Reading a nanobody interface on ComFB

An isoleucine set between a proline and an aspartate marks one loop of the competence protein ComFB from Gammaproteobacteria. That loop, an acidic stretch and neighboring helices form the target site for our binder, a nanobody. All structures and binding effects described here come from prediction, and none from measurement.

Target sequence: MVLRDTFMFEYEPTFSTDDLLNVSEVIVLSEIERLRQENHPDLPQTDIGLQDVAAIALNNMPPKYICSPIDKASPGEELRKEMDDLRRYARRQILKAIKRVKAHPHD

Starting nanobody: QVQLQESGGGLVEAGGSLRLSCLGSGLFADLLEVGWFRQAPGKEREFVASILLLRGSTNYADSVKGRFTISRDNAKNTVYLQMSSLKPEDTAVYYCAGFTTRSEIVWGQGTQVTVSS

Here is the predicted structure of the unmutated complex.
């Protein structure tokens, strides 16, 4: 409890960040889940392998921060295009990550 | 594509409680955020509550703070709206909406909630 209550552990900004979202993170995780549902042959079957794929892909993604979009009216065409670009890029990074993890498995 | 279906609406007396469910089918992981909206007859649709599915952060309209709770169970592909201390003013069709990684909003069909005095 002490470490969780100390300045270093519990430091937070003085404004809410609850609505702050990195879209690239969700896109990568969503695309990996899609590959799992499709039974992609080279996708790792273990949590460790899936985490390795995700970490490699995420570290190569540009971040894209937005505030919670659902209450903010219809999404604009500019955001839609950016998210489409991020999705295409994420797919490439995930496929590269899969090849890397297959070549260097933890086991 | 992900599809959303609401359930749990009905007739309830003022002061009562009701839990709405929003079941997602298809690729649930494609959802960034799920929200509840409501529309009373002759009024514009209004925001009620939302939840970011990855971390569970929530947001509420002022009119429902302290009375409604949104939650998720990602393993069951479901988002819930627990409504308590219901008032006649809460009478509306409640819609579940999801914002996807394709920058689309997907809507459920709606479920009627009627609060009698």
């Amino acid at each position: 409890m002490v470490l969780r209550d100390t300045f270093m552990f519990e430091y937070e900004p003085t404004f809410s960040t609850d609505d702050l979202l990195n879209v690239s993170e969700v896109i990568v995780l969503s695309e990996i889940e899609r590959l799992r549902q499709e039974n992609h042959p080279d996708l790792p079957q273990t949590d460790i392998g899936l985490q390795d794929v995700a970490a490699i892909a995420l570290n190569n993604m540009p971040p894209k921060y937005i505030c919670s979009p659902i209450d903010k009216a219809s999404p604009g065409e500019e955001l839609r295009k950016e998210m489409d670009d991020l999705r295409r890029y994420a797919r490439r990074q995930i496929l590269k990550a899969i090849k890397r993890v297959k070549a260097h498995p933890h086991d | 594509q992900v599809q959303l279906q609401e359930s749990g609406g009905g007739l309830v007396e003022a002061g009562g409680s009701l839990r709405l469910s929003c079941l997602g089918s298809g690729l649930f992981a494609d959802l960034l955020e799920v929200g509840w909206f409501r529309q009373a007859p002759g009024k514009e649709r209004e925001f009620v509550a939302s939840i970011l599915l990855l971390r569970g952060s929530t947001n509420y309209a002022d009119s429902v703070k302290g009375r409604f709770t949104i939650s998720r169970d990602n393993a069951k592909n479901t988002v819930y709206l627990q409504m308590s201390s219901l008032k006649p003013e809460d009478t509306a069709v409640y819609y579940c909406a999801g914002f996807t990684t394709r920058s689309e909003i997907v809507w459920g069909q709606g479920t009627q909630v009627t609060v009698s005095s």

Numbering is sequential along each chain, without an antibody scheme. Every change is in the binder, and each mutant is built on the running best and compared with it.

The first mutant pairs T101V and S103A in CDR3 and is favored by the calculation. Valine keeps threonine's packing on target V26 and I27, and rests against target R87 where there was a backbone hydrogen bond. Alanine stays on target R80 and trades M83 for L79, while binder D30 gains a salt bridge to target R34. Shedding hydroxyls plausibly suits this largely hydrophobic surface, though neither change can be credited alone. This becomes the running best.

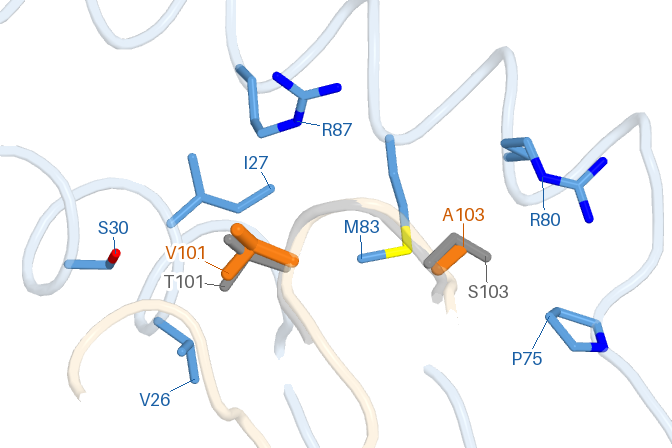
T101V and S103A near target V26, I27, R80, M83 and R87, with old side chains gray, new ones orange and target residues blue. Throughout, dashed lines are the polar contacts of just the one model drawn; the text counts only contacts that most of the models share.

G35R, in CDR1, is predicted to be harmless but no improvement. Glycine only grazes target I70, whereas arginine packs on it and forms a salt bridge with target D19. However, binder E33 and S57 lose their hydrogen bonds to the target backbone, which may cancel the gain. Glycine stays.

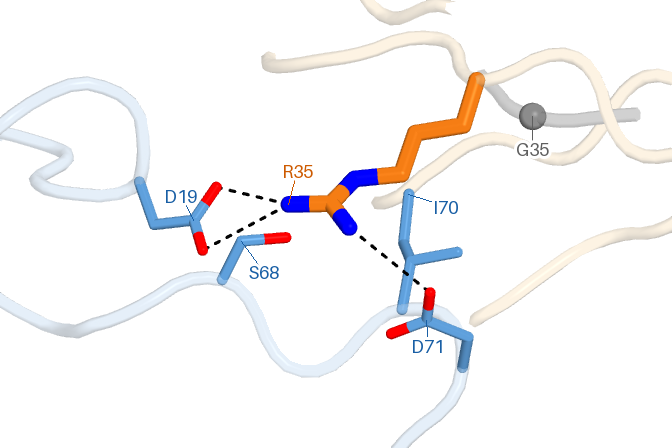
G35R with target D19, S68, I70 and D71.

With T100N in CDR3, the nanobody is more likely to bind, by the model. Both polar side chains hardly reach target M83, and binder F99 actually loses its contact with target I70, so the contacts do not explain the gain. N100 joins the running best.

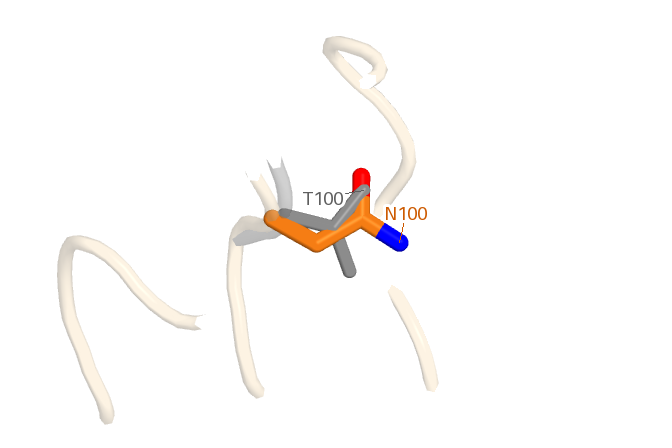
T100N, with no target residue near enough to be drawn.

The CDR1 mutant L27W is inferior by the score. Leucine lies against target R34, and tryptophan spreads over target E33 and Q37 too, while binder A29 comes away from target S30. A large ring may fit this polar helix face poorly despite covering more of it. Leucine is retained.

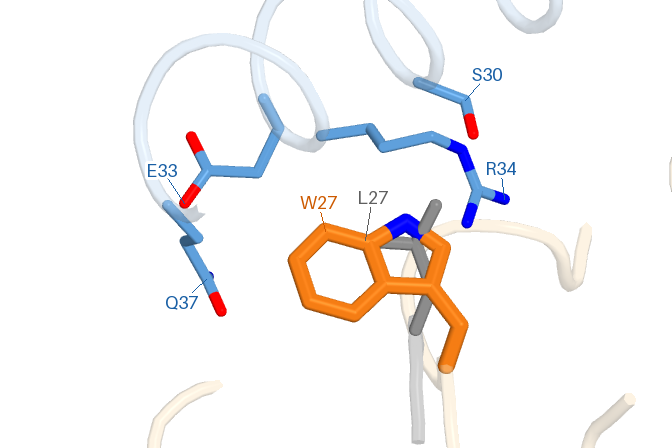
L27W beside target S30, E33, R34 and Q37.

R55K, in CDR2, is predicted to be helpful. Arginine's salt bridge to target E25 gives way to hydrogen bonds from lysine to the backbone of target T17 and L20. The positive charge remains, and lysine's compact amino group may nestle among backbone carbonyls better than a broad guanidinium could. K55 is carried forward.

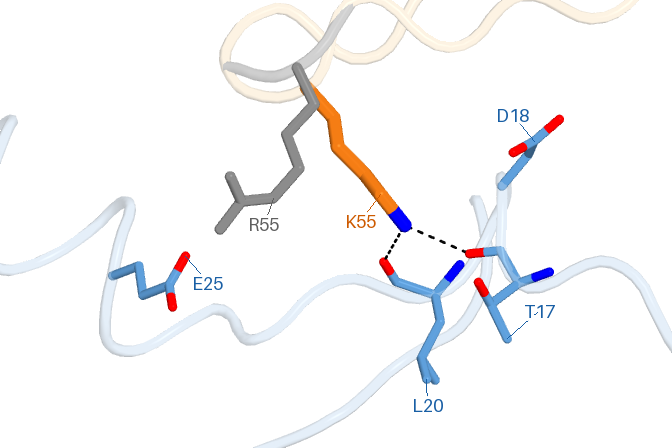
R55K among target T17, D18, L20 and E25.

The calculation strongly disfavors L52F, also in CDR2. Leucine rests on target D19, and phenylalanine additionally touches target D18, L21 and S68. The rigid ring may crowd this spot or shield acidic groups from water, so extra contact need not mean a better fit. The change is dropped.

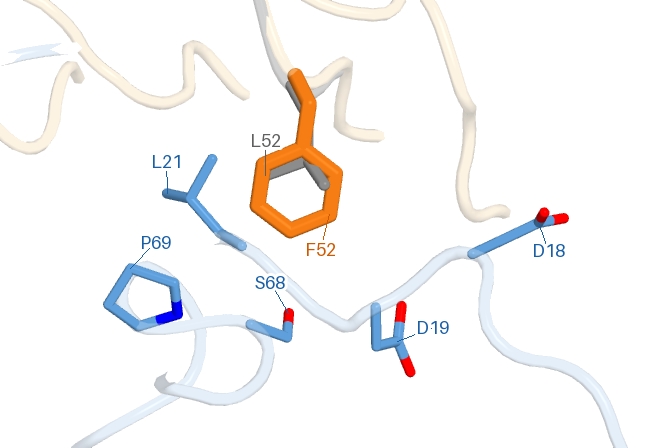
L52F with target D18, D19, L21, S68 and P69.

S57E makes the nanobody far less likely to bind, by the model. Serine in this CDR2 position hydrogen-bonds to the backbone of target D18. Glutamate loses that bond and brings a negative charge close to the aspartate, and binder K55 lets go of target T17. Lost bonds and repulsion probably both contribute. Serine stays.

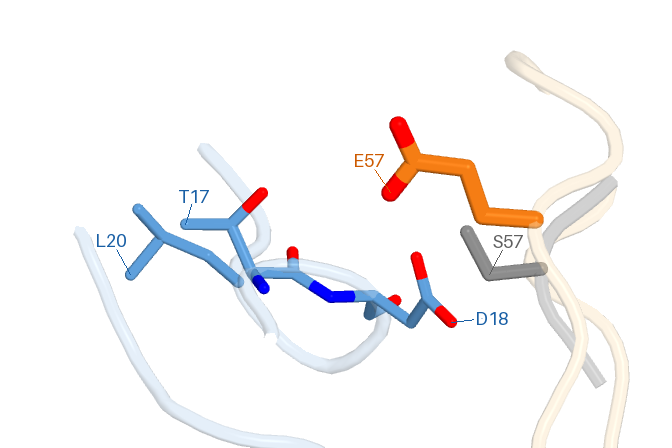
S57E next to target T17, D18 and L20.

Together, L27F in CDR1 and A97G in CDR3 are disfavored by the calculation. Phenylalanine extends leucine's contacts with target E33 and R34 to S30 and Q37, while position 97 only brushes target I70 either way. As with tryptophan, binder A29 stops packing on target S30, though here its backbone hydrogen-bonds to it. Aromatic bulk is again a suspect, but glycine's flexibility could also matter. Neither change is kept.

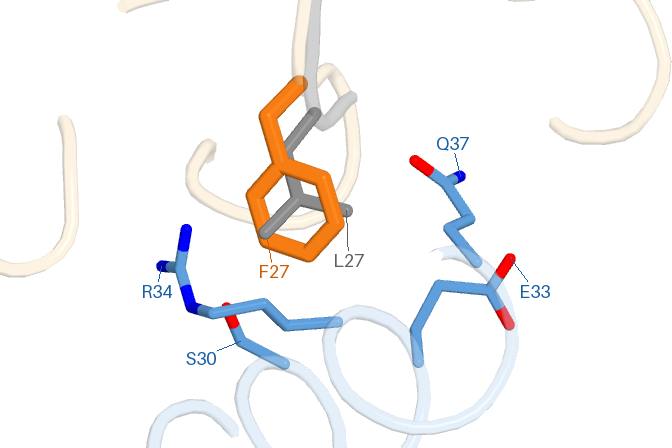
L27F against target S30, E33, R34 and Q37.

I105T, in CDR3, comes out about level by the score. Isoleucine is marginally in touch with target I70, and threonine has no consistent target partner. The position seems to contribute little, and the running best stands.

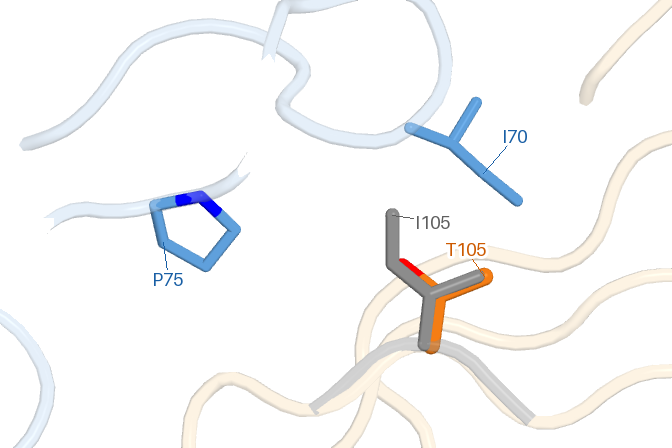
I105T with target I70 and P75.

The CDR3 pair V101P and I105L is predicted to be very harmful. Valine had rested on target I27 and R87, and isoleucine had skimmed I70, but the mutant cannot be placed on the target with confidence, so its contacts are unknown. Proline restricts the backbone and is the likelier culprit, since position 105 tolerated threonine, although the two are not separated here. Both are discarded.

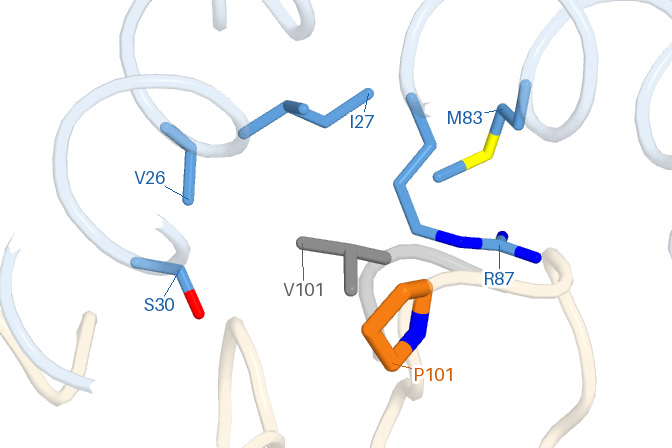
V101P with target V26, I27, S30, M83 and R87.

A mutant combining S57W in CDR2 and F99L in CDR3 is far inferior by the score. Tryptophan still touches target D18 but, like glutamate, lacks serine's hydrogen bond to its backbone. Leucine at 99 keeps target P69 and exchanges P75 for I70, giving up a ring that can lie flat against prolines. Either loss could be responsible, and S57 and F99 remain.

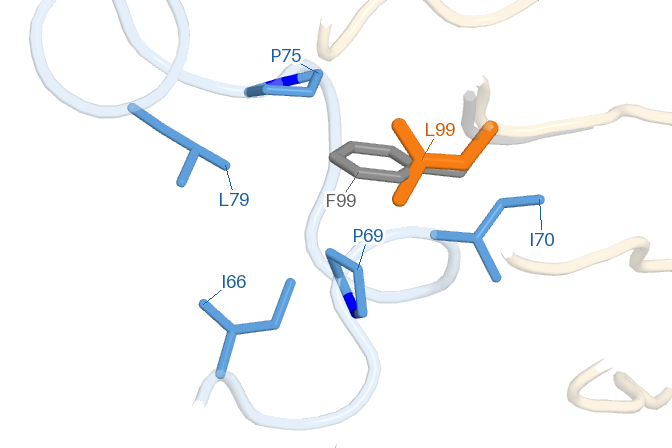
F99L among target I66, P69, I70, P75 and L79.

A29S in CDR1 with G98I in CDR3 is heavily disfavored by the calculation. Alanine packs on target S30 and E33. Serine keeps the latter contact but meets S30 through a backbone hydrogen bond, and binder L27 leaves target E33. Position 98 scarcely touches target I70 before or after, so any cost there may come from forcing a branched residue into a glycine's place within the nanobody. The blame cannot be divided, and the pair is set aside.

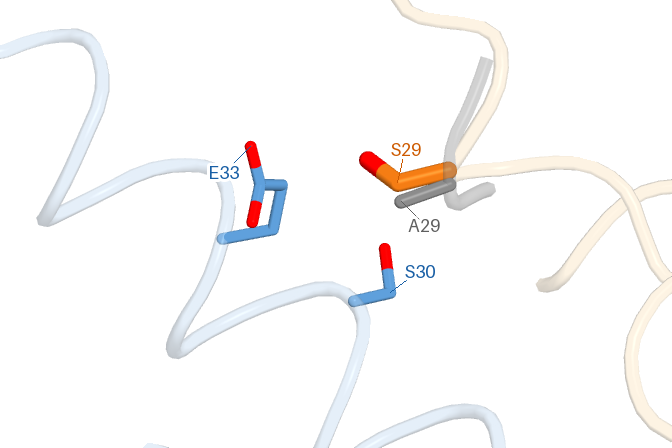
A29S facing target S30 and E33.

E33P, in CDR1, leaves the nanobody much less likely to bind, by the model. The binder's glutamate packs on target S68 and I70 and hydrogen-bonds to S68 and the I70 backbone. With proline, no reliable bound arrangement emerges. Proline cannot supply those side-chain bonds and may also distort the binder's backbone. Glutamate is kept.

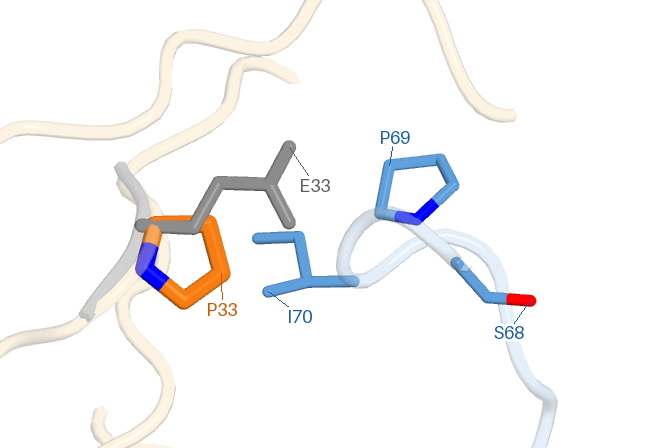
E33P at target S68, P69 and I70.

The CDR1 change A29V is predicted to be harmful. Like serine, valine stays on target E33 and replaces packing on target S30 with a backbone hydrogen bond, while binder L27 again loses target E33. That a polar and a nonpolar replacement shift the contacts alike suggests there is little room beyond a methyl group. Alanine stays.

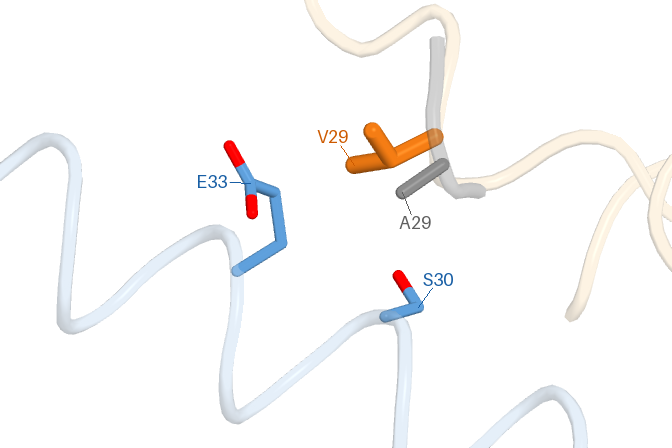
A29V facing target S30 and E33.

The calculation neither favors nor disfavors E33D in CDR1. The shorter aspartate loses target S68, but keeps both the packing on target I70 and the hydrogen bond to its backbone, and adds contact with P69. Set beside the proline result, this suggests that a carboxylate reaching the I70 backbone matters more than the bond to S68. The running best is unchanged.

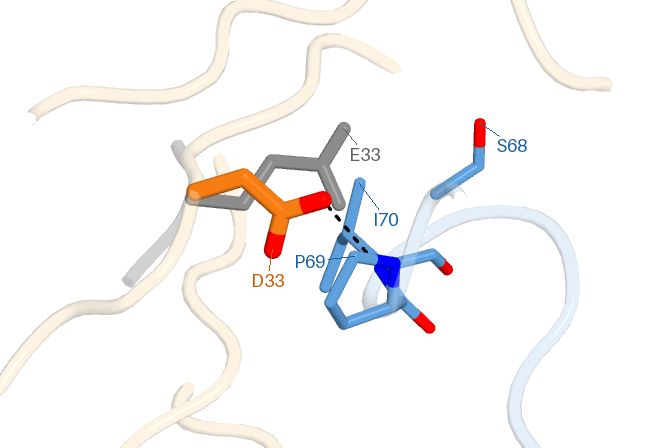
E33D at target S68, P69 and I70.

By the score, V101L in CDR3 is much inferior. Valine sits on target I27 and R87, whereas leucine keeps I27, leaves R87 and reaches V26 and M83. Binder L32 also loses target V23. Both side chains are hydrophobic, so the likely problem is shape, with the longer leucine nudging the binder out of position. Valine is retained.

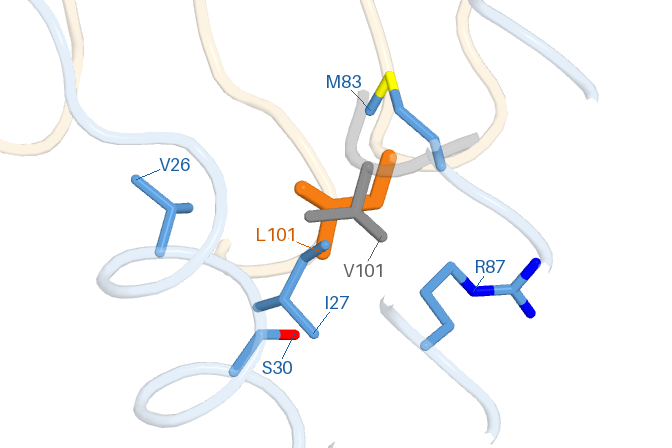
V101L with target V26, I27, S30, M83 and R87.

The best design overall carries R55K, T100N, T101V and S103A. It is far more likely to bind than the starting nanobody, by the model, and its interface is predicted with confidence.

Final nanobody: QVQLQESGGGLVEAGGSLRLSCLGSGLFADLLEVGWFRQAPGKEREFVASILLLKGSTNYADSVKGRFTISRDNAKNTVYLQMSSLKPEDTAVYYCAGFNVRAEIVWGQGTQVTVSS

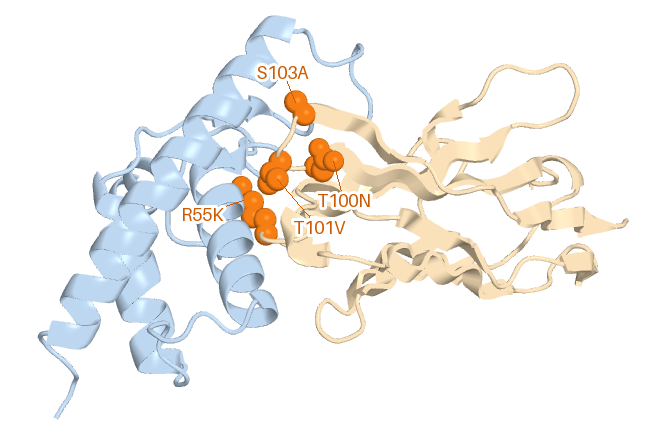
The whole final complex, with the target pale blue, the binder pale orange and side chains that differ from the start as orange spheres.

What the predictions favor on ComFB is a close fit from modestly sized side chains. At the loop around target I70, they favor an acidic residue at binder 33, either glutamate or aspartate, bonded to the target backbone. Binder F99 lies on target P69 and P75, and framework F37 and F47 cover target I70 and D71, though none of these rings was changed on its own. Along the acidic stretch, they favor lysine at binder 55 and serine at 57 for hydrogen bonds to the backbone of target T17, L20 and D18, with leucine at 52 against target D19.

On the helices, the calculation prefers compact nonpolar residues: leucine at binder 27 on target E33 and R34, alanine at 29 on target S30, and the pairing of valine at 101 on target I27 and R87 with alanine at 103 on target L79 and R80. Asparagine at binder 100 is also favored, for reasons the contacts leave open. The predictions argue against aromatic rings at binder 27 and 52, an acid or bulky group at 57, larger side chains at 29 and 101, and proline at 33 and probably 101. An added salt bridge or a wider contact patch is not, on its own, a sign of better predicted binding.